Scientist: The target is a HIT domain-containing protein from Chloroflexota: MFEHLNSILPVNRLYETSLLLAFYHPKPVYPIHILIVPKKAIRDLARLADQPDLYRSELMEDVLRCVREMVFRMNLEKLGYRLIVNGGSYQEVGELHFHLVSGEHSPK

The starting binder is a nanobody: QVQLVESGGGLVQAGGSLRLSCAASGFTVSDYPMGWYRQAPGKQRELVAAISTDGSTDYGDSVKGRFTISRGNAKNTVYLQMNSLSVEDTAVYYCARLFGFPPLNLRLVVAIYWGQGTQVTVSS

Here is the predicted structure of the unmutated complex.
């Protein structure tokens, strides 16, 4: 499923605005594991604070709308969910991204 | 603002070569994985070549050995050298900034942004 998404575009883009894209994590470690990625090149959460105020507010509003939509579509209110942003040594990729996850973590 | 502008497409006879260029602005190409997609008439867009931040590369099976992706960091530009072209390579070629976890794998990356494309037409 995720492998098909990565090799054929545009496929399984869960949510998209002019500012962000959400899609399933290609190597999930939660039963539901969604990545939310800003389209602007921003290295990490701290660098988001350096962006113009309007961009920051519009991006974060889009993130909240994306989360609300995913919570509705996937019944995450009942299942429970977390929105995670990793920084520093926890960040695996040098691009700002958010994890929307549900269920128990299962390292792979 | 991120912009990607492809150039270098055109008409070429089978067996020939072309080099595509992708000029990037709004970010540094060496800081992100980059790739080339193509879309042939009536087909879905497919990723054919990718290059990671450490310079490692990956290719689609149909172009492996014939296509080479590279970066010119001084010019903030990504290249696709296409050799031994056949009619099946006729497509619009798109440069893309990718998101993906190391190690680089064409099946595990997602295009965040791509340009307007450049047409490559291979005549027999």
């Amino acid at each position: 499923m995720f492998e098909h998404l990565n090799s054929i575009l545009p496929v399984n883009r869960l949510y998209e605005t002019s500012l962000l894209l959400a899609f399933y994590h290609p190597k999930p470690v939660y039963p539901i594991h969604i990545l939310i990625v800003p389209k602007k090149a921003i290295r990490d959460l701290a660098r988001l604070a350096d962006q113009p105020d309007l961009y920051r507010s519009e991006l974060m509003e889009d993130v909240l709308r994306c989360v609300r939509e995913m919570v509705f579509r996937m019944n995450l209110e009942k299942l429970g969910y977390r929105l995670i942003v990793n920084g520093g040594s926890y960040q695996e990729v040098g691009e700002l991204h958010f994890h929307l996850v549900s269920g128990e973590h299962s390292p792979k | 603002q991120v912009q990607l502008v492809e150039s270098g497409g055109g008409l070429v006879q089978a067996g020939g070569s072309l080099r595509l260029s992708c000029a990037a602005s709004g970010f540094t190409v060496s800081d992100y994985p980059m790739g080339w997609y193509r879309q042939a008439p009536g087909k879905q867009r497919e990723l054919v070549a990718a290059i990671s931040t450490d310079g490692s590369t990956d290719y689609g099976d149909s172009v492996k050995g014939r296509f080479t992706i590279s970066r010119g960091n001084a010019k903030n530009t990504v290249y696709l050298q296409m050799n031994s072209l056949s009619v099946e390579d006729t497509a619009v070629y798109y440069c893309a900034r990718l998101f993906g976890f190391p190690p680089l794998n064409l099946r595990l990356v997602v295009a965040i942004y791509w340009g307007q494309g450049t047409q490559v037409t291979v005549s027999s």

Where do they meet?

Colleague: Numbering each chain sequentially, the nanobody's CDR3 loop covers the target's hydrophobic strand residues Phe23, Leu35 and Val37. Target loops add Arg13, Pro26, Lys27, Lys39 and Glu95, while the binder's CDR1 lies near target Ala41. All structures and binding outcomes here are computational estimates, and none has been measured.

Scientist: What happens with Arg97Phe and Leu106Trp, both in CDR3?

Colleague: The variant scores far below the start, which remains our template, the best design so far. Binder Arg97 forms a salt bridge with target Glu95, hydrogen-bonds to the Lys39 backbone and rests against Ala41, whereas binder Leu106 has no stable contact. The variant cannot be placed reliably. Phenylalanine's inability to make those polar bonds is a plausible cause, though this step doesn't separate the mutations.

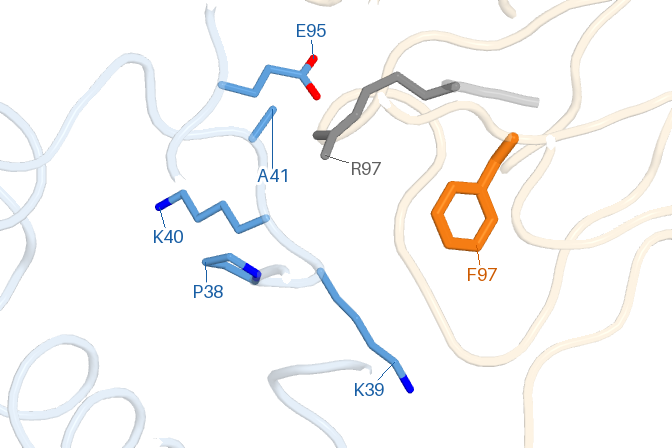
Arg97Phe is shown near target Lys39, Ala41 and Glu95, with the old side chain gray, the new one orange and target residues blue. Throughout, dashed lines are the polar contacts of just the one model drawn; some don't hold up in repeat predictions, and the text doesn't count them.

Scientist: How about Phe99Tyr with Leu108Tyr, in the same loop?

Colleague: The calculation disfavors that pair. Binder Phe99 nestles among target Phe23, Leu35, Val37, Val93, Glu95 and His97, and binder Leu108 lies against target Pro26 and Lys27. An added hydroxyl may be costly in the largely hydrophobic pocket around Phe99, but without a trustworthy model of the complex, either mutation could be responsible.

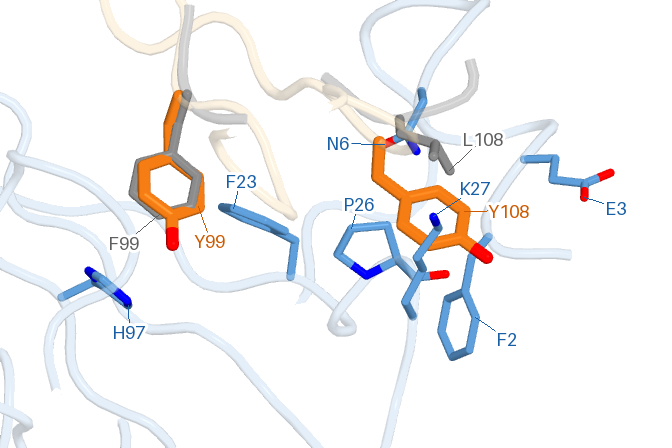
Phe99Tyr and Leu108Tyr are overlaid on the template's pose, near target Phe23, Pro26, Lys27 and His97.

Scientist: And Phe99Asn together with its neighbor Gly100Ile?

Colleague: This is expected to be a much weaker binder, and its position on the target is uncertain. Asparagine is small and polar, probably a poor replacement for the ring. Binder Gly100 only grazes target Val93, but isoleucine there could also restrict the shape of the loop.

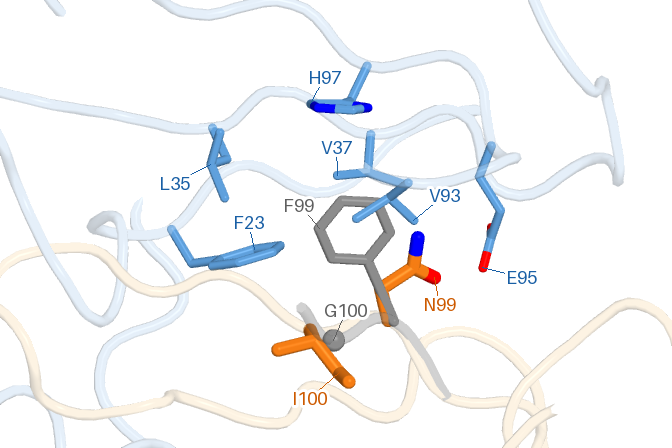
Phe99Asn and Gly100Ile are laid onto the template's pose, beside target Phe23, Leu35, Val37 and Val93.

Scientist: In CDR1, what do Asp31Trp and Tyr32Val do?

Colleague: The modelled interface improves greatly, and this becomes the template. Where Asp31 hardly reaches target Arg43, Trp31 lies against both Ala41 and Arg43. Tyr32 presses on target Ala41 and Glu95, while the smaller Val32 only brushes them.

The nanobody also shifts. Its Arg97 leaves target Ala41 and gains a hydrogen bond to the Pro38 backbone, and its Ile112 gains a backbone hydrogen bond to target Arg13. Either added tryptophan packing or relief from tyrosine's bulk might explain the gain.

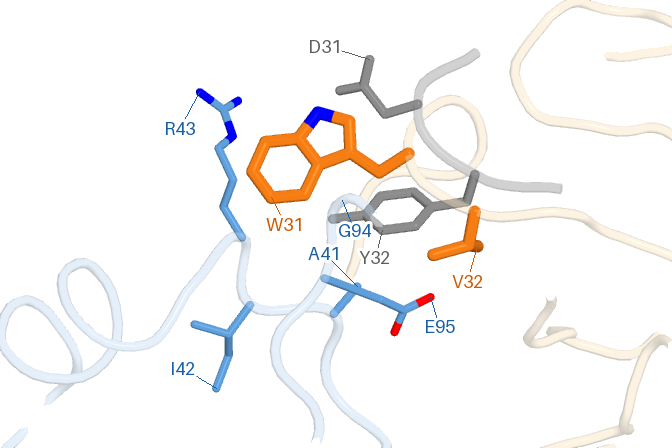
Asp31Trp and Tyr32Val appear with target Ala41, Arg43 and Glu95.

Scientist: From that template, how do Phe99Pro and Tyr113Arg in CDR3 fare?

Colleague: They are far inferior by the score, with no dependable binding arrangement. Proline removes the ring from the pocket and constrains the backbone. Binder Tyr113 rests on target Lys39, so arginine there might bring like charges together. Both could contribute.

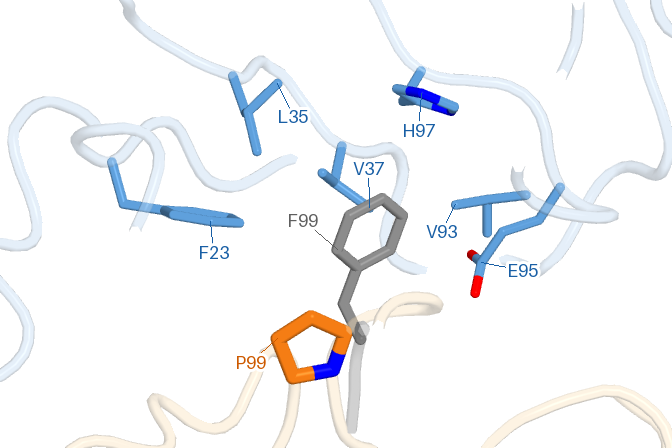
Phe99Pro is superimposed on the template's pose, among target Phe23, Leu35, Val37 and His97.

Scientist: What if Trp31Asp restores the starting residue there?

Colleague: The score is essentially unchanged, and the template keeps Trp31. Aspartate gives up the packing against target Ala41 and Arg43 at no evident cost. Since this variant differs from the start only by Tyr32Val, that mutation appears to account for the earlier gain, perhaps by letting the nanobody settle differently.

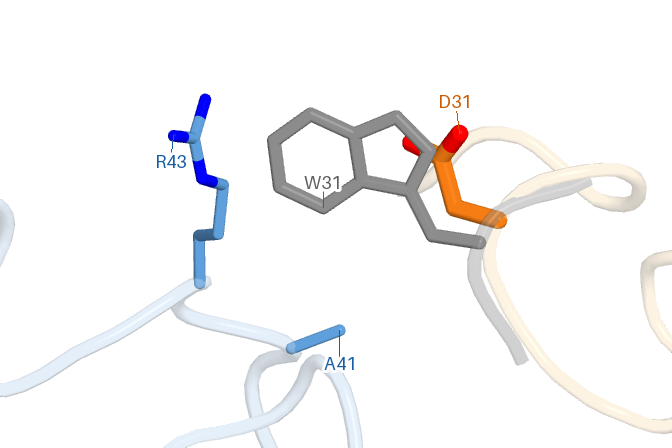
Trp31Asp is shown beside target Ala41 and Arg43.

Scientist: What comes of Phe101Arg and Arg107Phe in CDR3?

Colleague: The modelled interface deteriorates. Phe101 contacts target His25, Leu35 and Val93, whereas Arg101 lies against Glu92 instead. Binder position 107 goes from skimming target Leu5 to packing against Lys27.

The pose moves, adding contacts that include binder Leu47 with target Leu5 and binder Asp58 with target Phe2. However, the binder's Arg97, Phe99 and Leu108 lose their holds on target Pro38, Phe23 and Lys27, respectively. The new peripheral contacts seem not to repay the central losses.

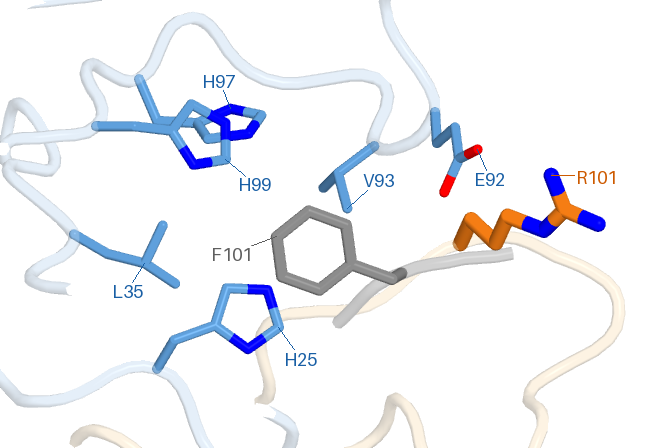
Phe101Arg is drawn with target His25, Leu35, Glu92 and Val93.

Scientist: Back in CDR1, what about Trp31Thr?

Colleague: It scores level with the template, which stays as it is. Threonine makes only glancing contact with target Ala41 and none with Arg43. With tryptophan, aspartate and threonine performing alike, packing at binder position 31 seems to matter little.

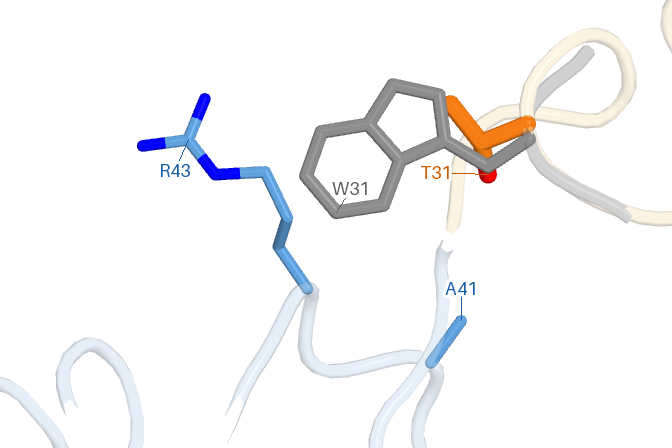
Trp31Thr appears next to target Ala41 and Arg43.

Scientist: How does the step with Arg97Met and Val110Ile in CDR3 turn out?

Colleague: It is strongly disfavored by the calculation, and no clear pose emerges. Methionine is long and flexible but cannot reproduce arginine's salt bridge to target Glu95 or its hydrogen bonds to the Pro38 and Lys39 backbone. Binder Val110 sits against target Val11 and Phe23, where isoleucine might crowd, so the blame remains unassigned.

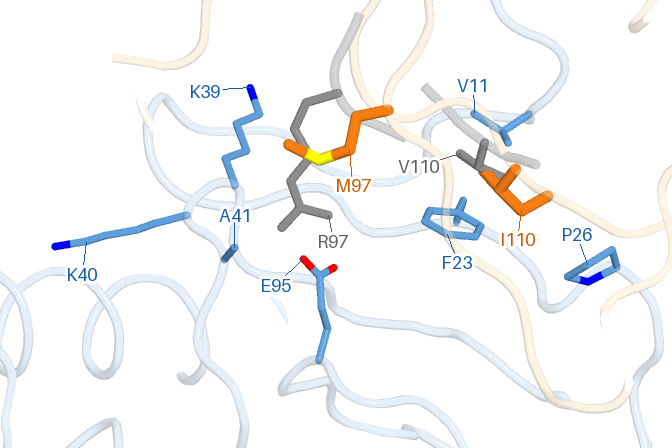
Arg97Met and Val110Ile are shown with target Val11, Phe23, Lys39 and Glu95.

Scientist: And Arg97Val alone?

Colleague: That scores far below the template too, again without a reliable placement. Here the loss belongs to position 97 alone. A short, nonpolar valine can bond with neither target Glu95 nor the nearby backbone. Phenylalanine and methionine also lack arginine's charge and hydrogen-bond donors, suggesting a shared cause.

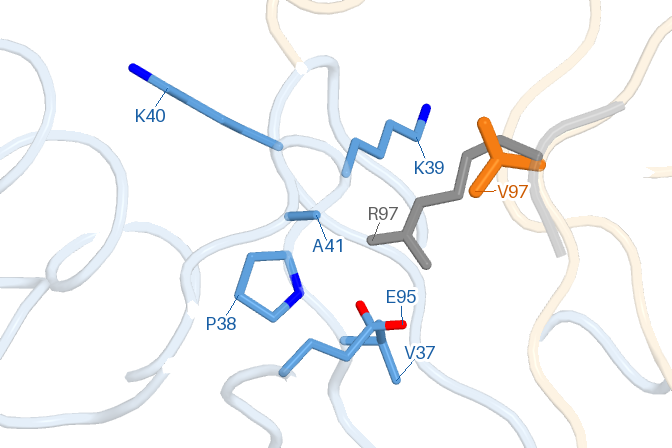
Arg97Val is overlaid on the template's pose, near target Pro38, Lys39 and Glu95.

Scientist: What does Phe99Ile do by itself?

Colleague: A much weaker binder is expected. Isoleucine is hydrophobic, yet the prediction finds no convincing way to seat the variant. Presumably the pocket lined by target Phe23, Leu35 and Val37 needs the reach and flat face of a ring as well as a nonpolar surface.

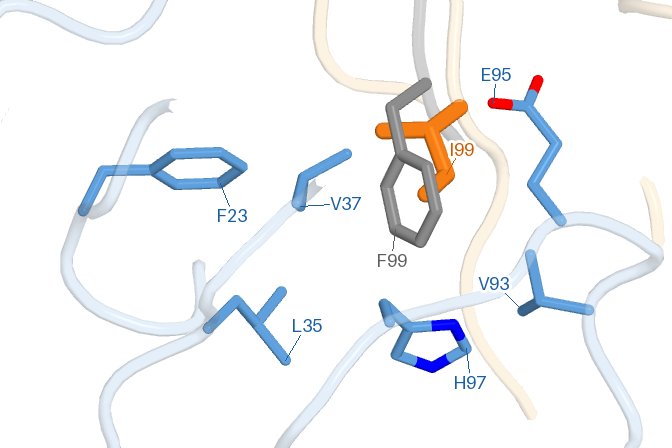
Phe99Ile is drawn among target Phe23, Leu35, Val37 and His97.

Scientist: Further along CDR3, what about Arg107Ser?

Colleague: The calculation has no real preference, so the template retains Arg107. The arginine only flicks past target Leu5, and serine has no persistent contact. There is apparently little interaction to lose.

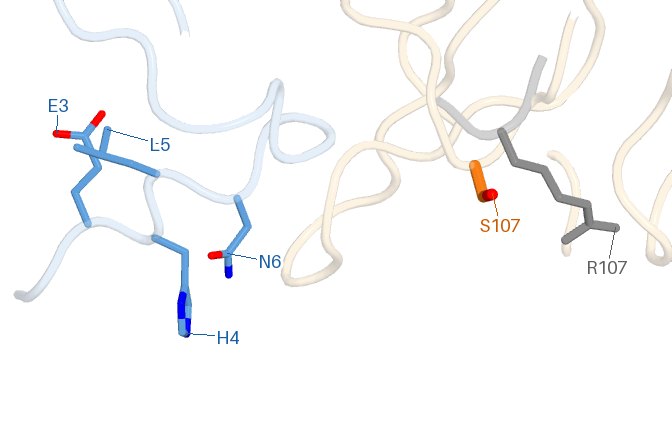
Arg107Ser is shown near target Glu3, His4, Leu5 and Asn6.

Scientist: How does Phe99Val compare with the template?

Colleague: By the score it is greatly inferior, and its binding geometry is unresolved. Valine is smaller still than isoleucine and would probably leave a gap where the ring reaches from target Phe23 to Val93 and His97.

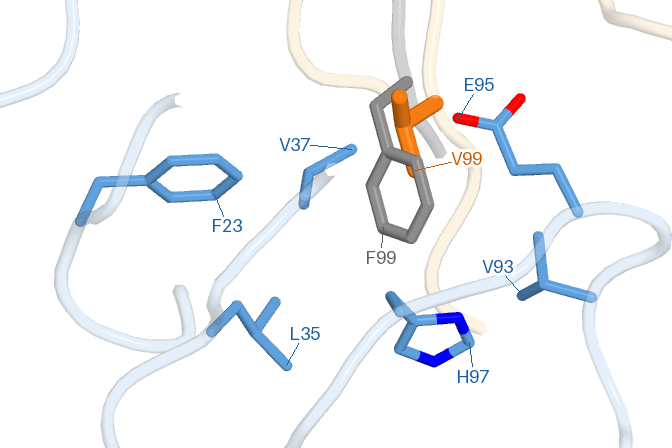
Phe99Val appears with target Phe23, Val37, Val93 and His97.

Scientist: And Tyr113Phe, at the end of CDR3?

Colleague: It scores above the template and is carried forward. Either ring rests against target Lys39, so the hydroxyl is unnecessary for that contact. The neighboring binder residue Ile112 gains packing with target Leu21. A small adjustment of the loop may be the benefit, although the contacts at 113 don't themselves explain it.

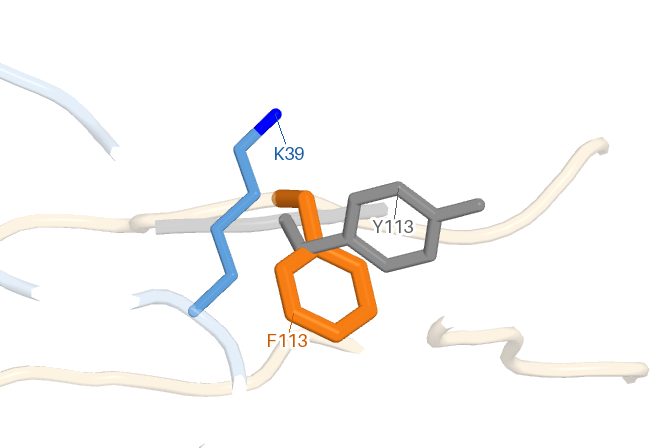
Tyr113Phe is shown beside target Lys39.

Scientist: What happens with Pro33Phe in CDR1 and Leu108Tyr in CDR3?

Colleague: The pair is favored by the calculation, and both join the template. Pro33 scarcely meets target Glu95, and Phe33 has no lasting target contact. Tyr108 keeps leucine's partners, target Pro26 and Lys27, while binder Val110 now reaches Pro26 as well.

Aromatic rings often sit well against proline, but Phe33 could act indirectly, so neither mutation gets sole credit. The result does hint that Phe99Tyr is the liability in its earlier pairing with Leu108Tyr.

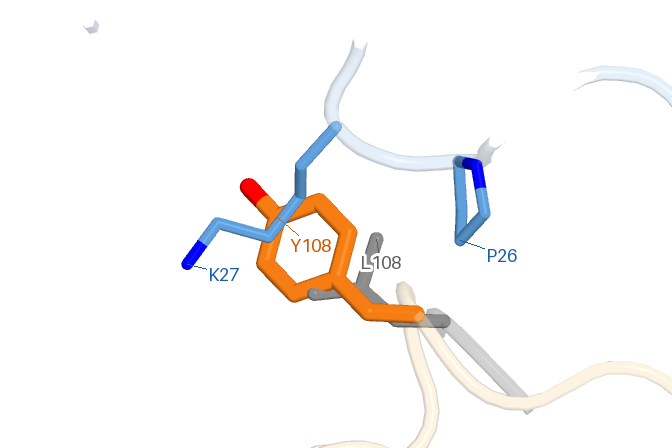
Leu108Tyr is drawn with target Pro26 and Lys27.

Scientist: What is the effect of Phe99Lys?

Colleague: The modelled interface deteriorates sharply, leaving no credible pose, and the template keeps Phe99. Lysine has length but no ring, and it would bring a charge among target Phe23, Leu35 and Val37. Nearby target Glu95 apparently cannot compensate.

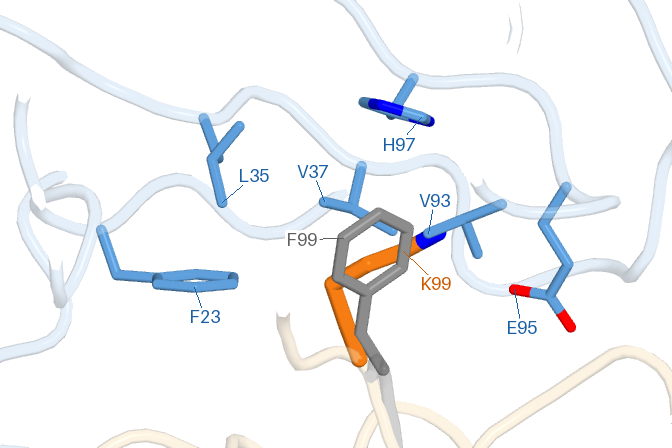
Phe99Lys is shown among target Phe23, Leu35, Val37 and Glu95.

Scientist: Which design is best overall?

Colleague: The one carrying Asp31Trp, Tyr32Val, Pro33Phe, Leu108Tyr and Tyr113Phe scores far above the start, and its interface is predicted with confidence. Its sequence is: QVQLVESGGGLVQAGGSLRLSCAASGFTVSWVFMGWYRQAPGKQRELVAAISTDGSTDYGDSVKGRFTISRGNAKNTVYLQMNSLSVEDTAVYYCARLFGFPPLNLRYVVAIFWGQGTQVTVSS

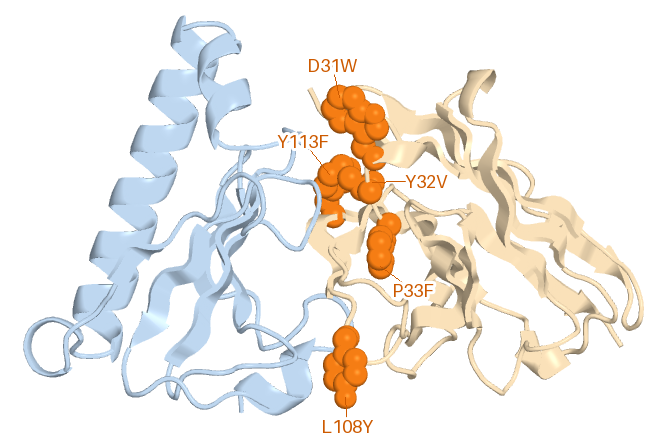
The whole final complex shows the target in pale blue and the binder in pale orange, with side chains that differ from the start as orange spheres.

Scientist: So what does this target want from a binder?

Colleague: The predictions favor a CDR3 anchored by Arg97 and Phe99. Arginine pairs with target Glu95 and hydrogen-bonds to the Pro38 and Lys39 backbone, while phenylalanine fills the pocket around target Phe23, Leu35 and Val37.

Around those anchors, they favor aromatic or hydrophobic binder residues: Phe101 against target His25 and Val93, Tyr108 and Val110 against target Pro26, Ile112 against the target's strands, and Phe113 against target Lys39. The backbone of binder Ala111 and Ile112 hydrogen-bonds to target Arg13. In CDR1, compact valine is preferred to tyrosine at 32, while binder position 31 tolerates varied side chains and 107 accepts serine.

The calculation argues against nonpolar residues at 97, against aliphatic or charged ones at 99 and, less certainly because the mutations come in pairs, against polar residues at 99 or arginine at 101.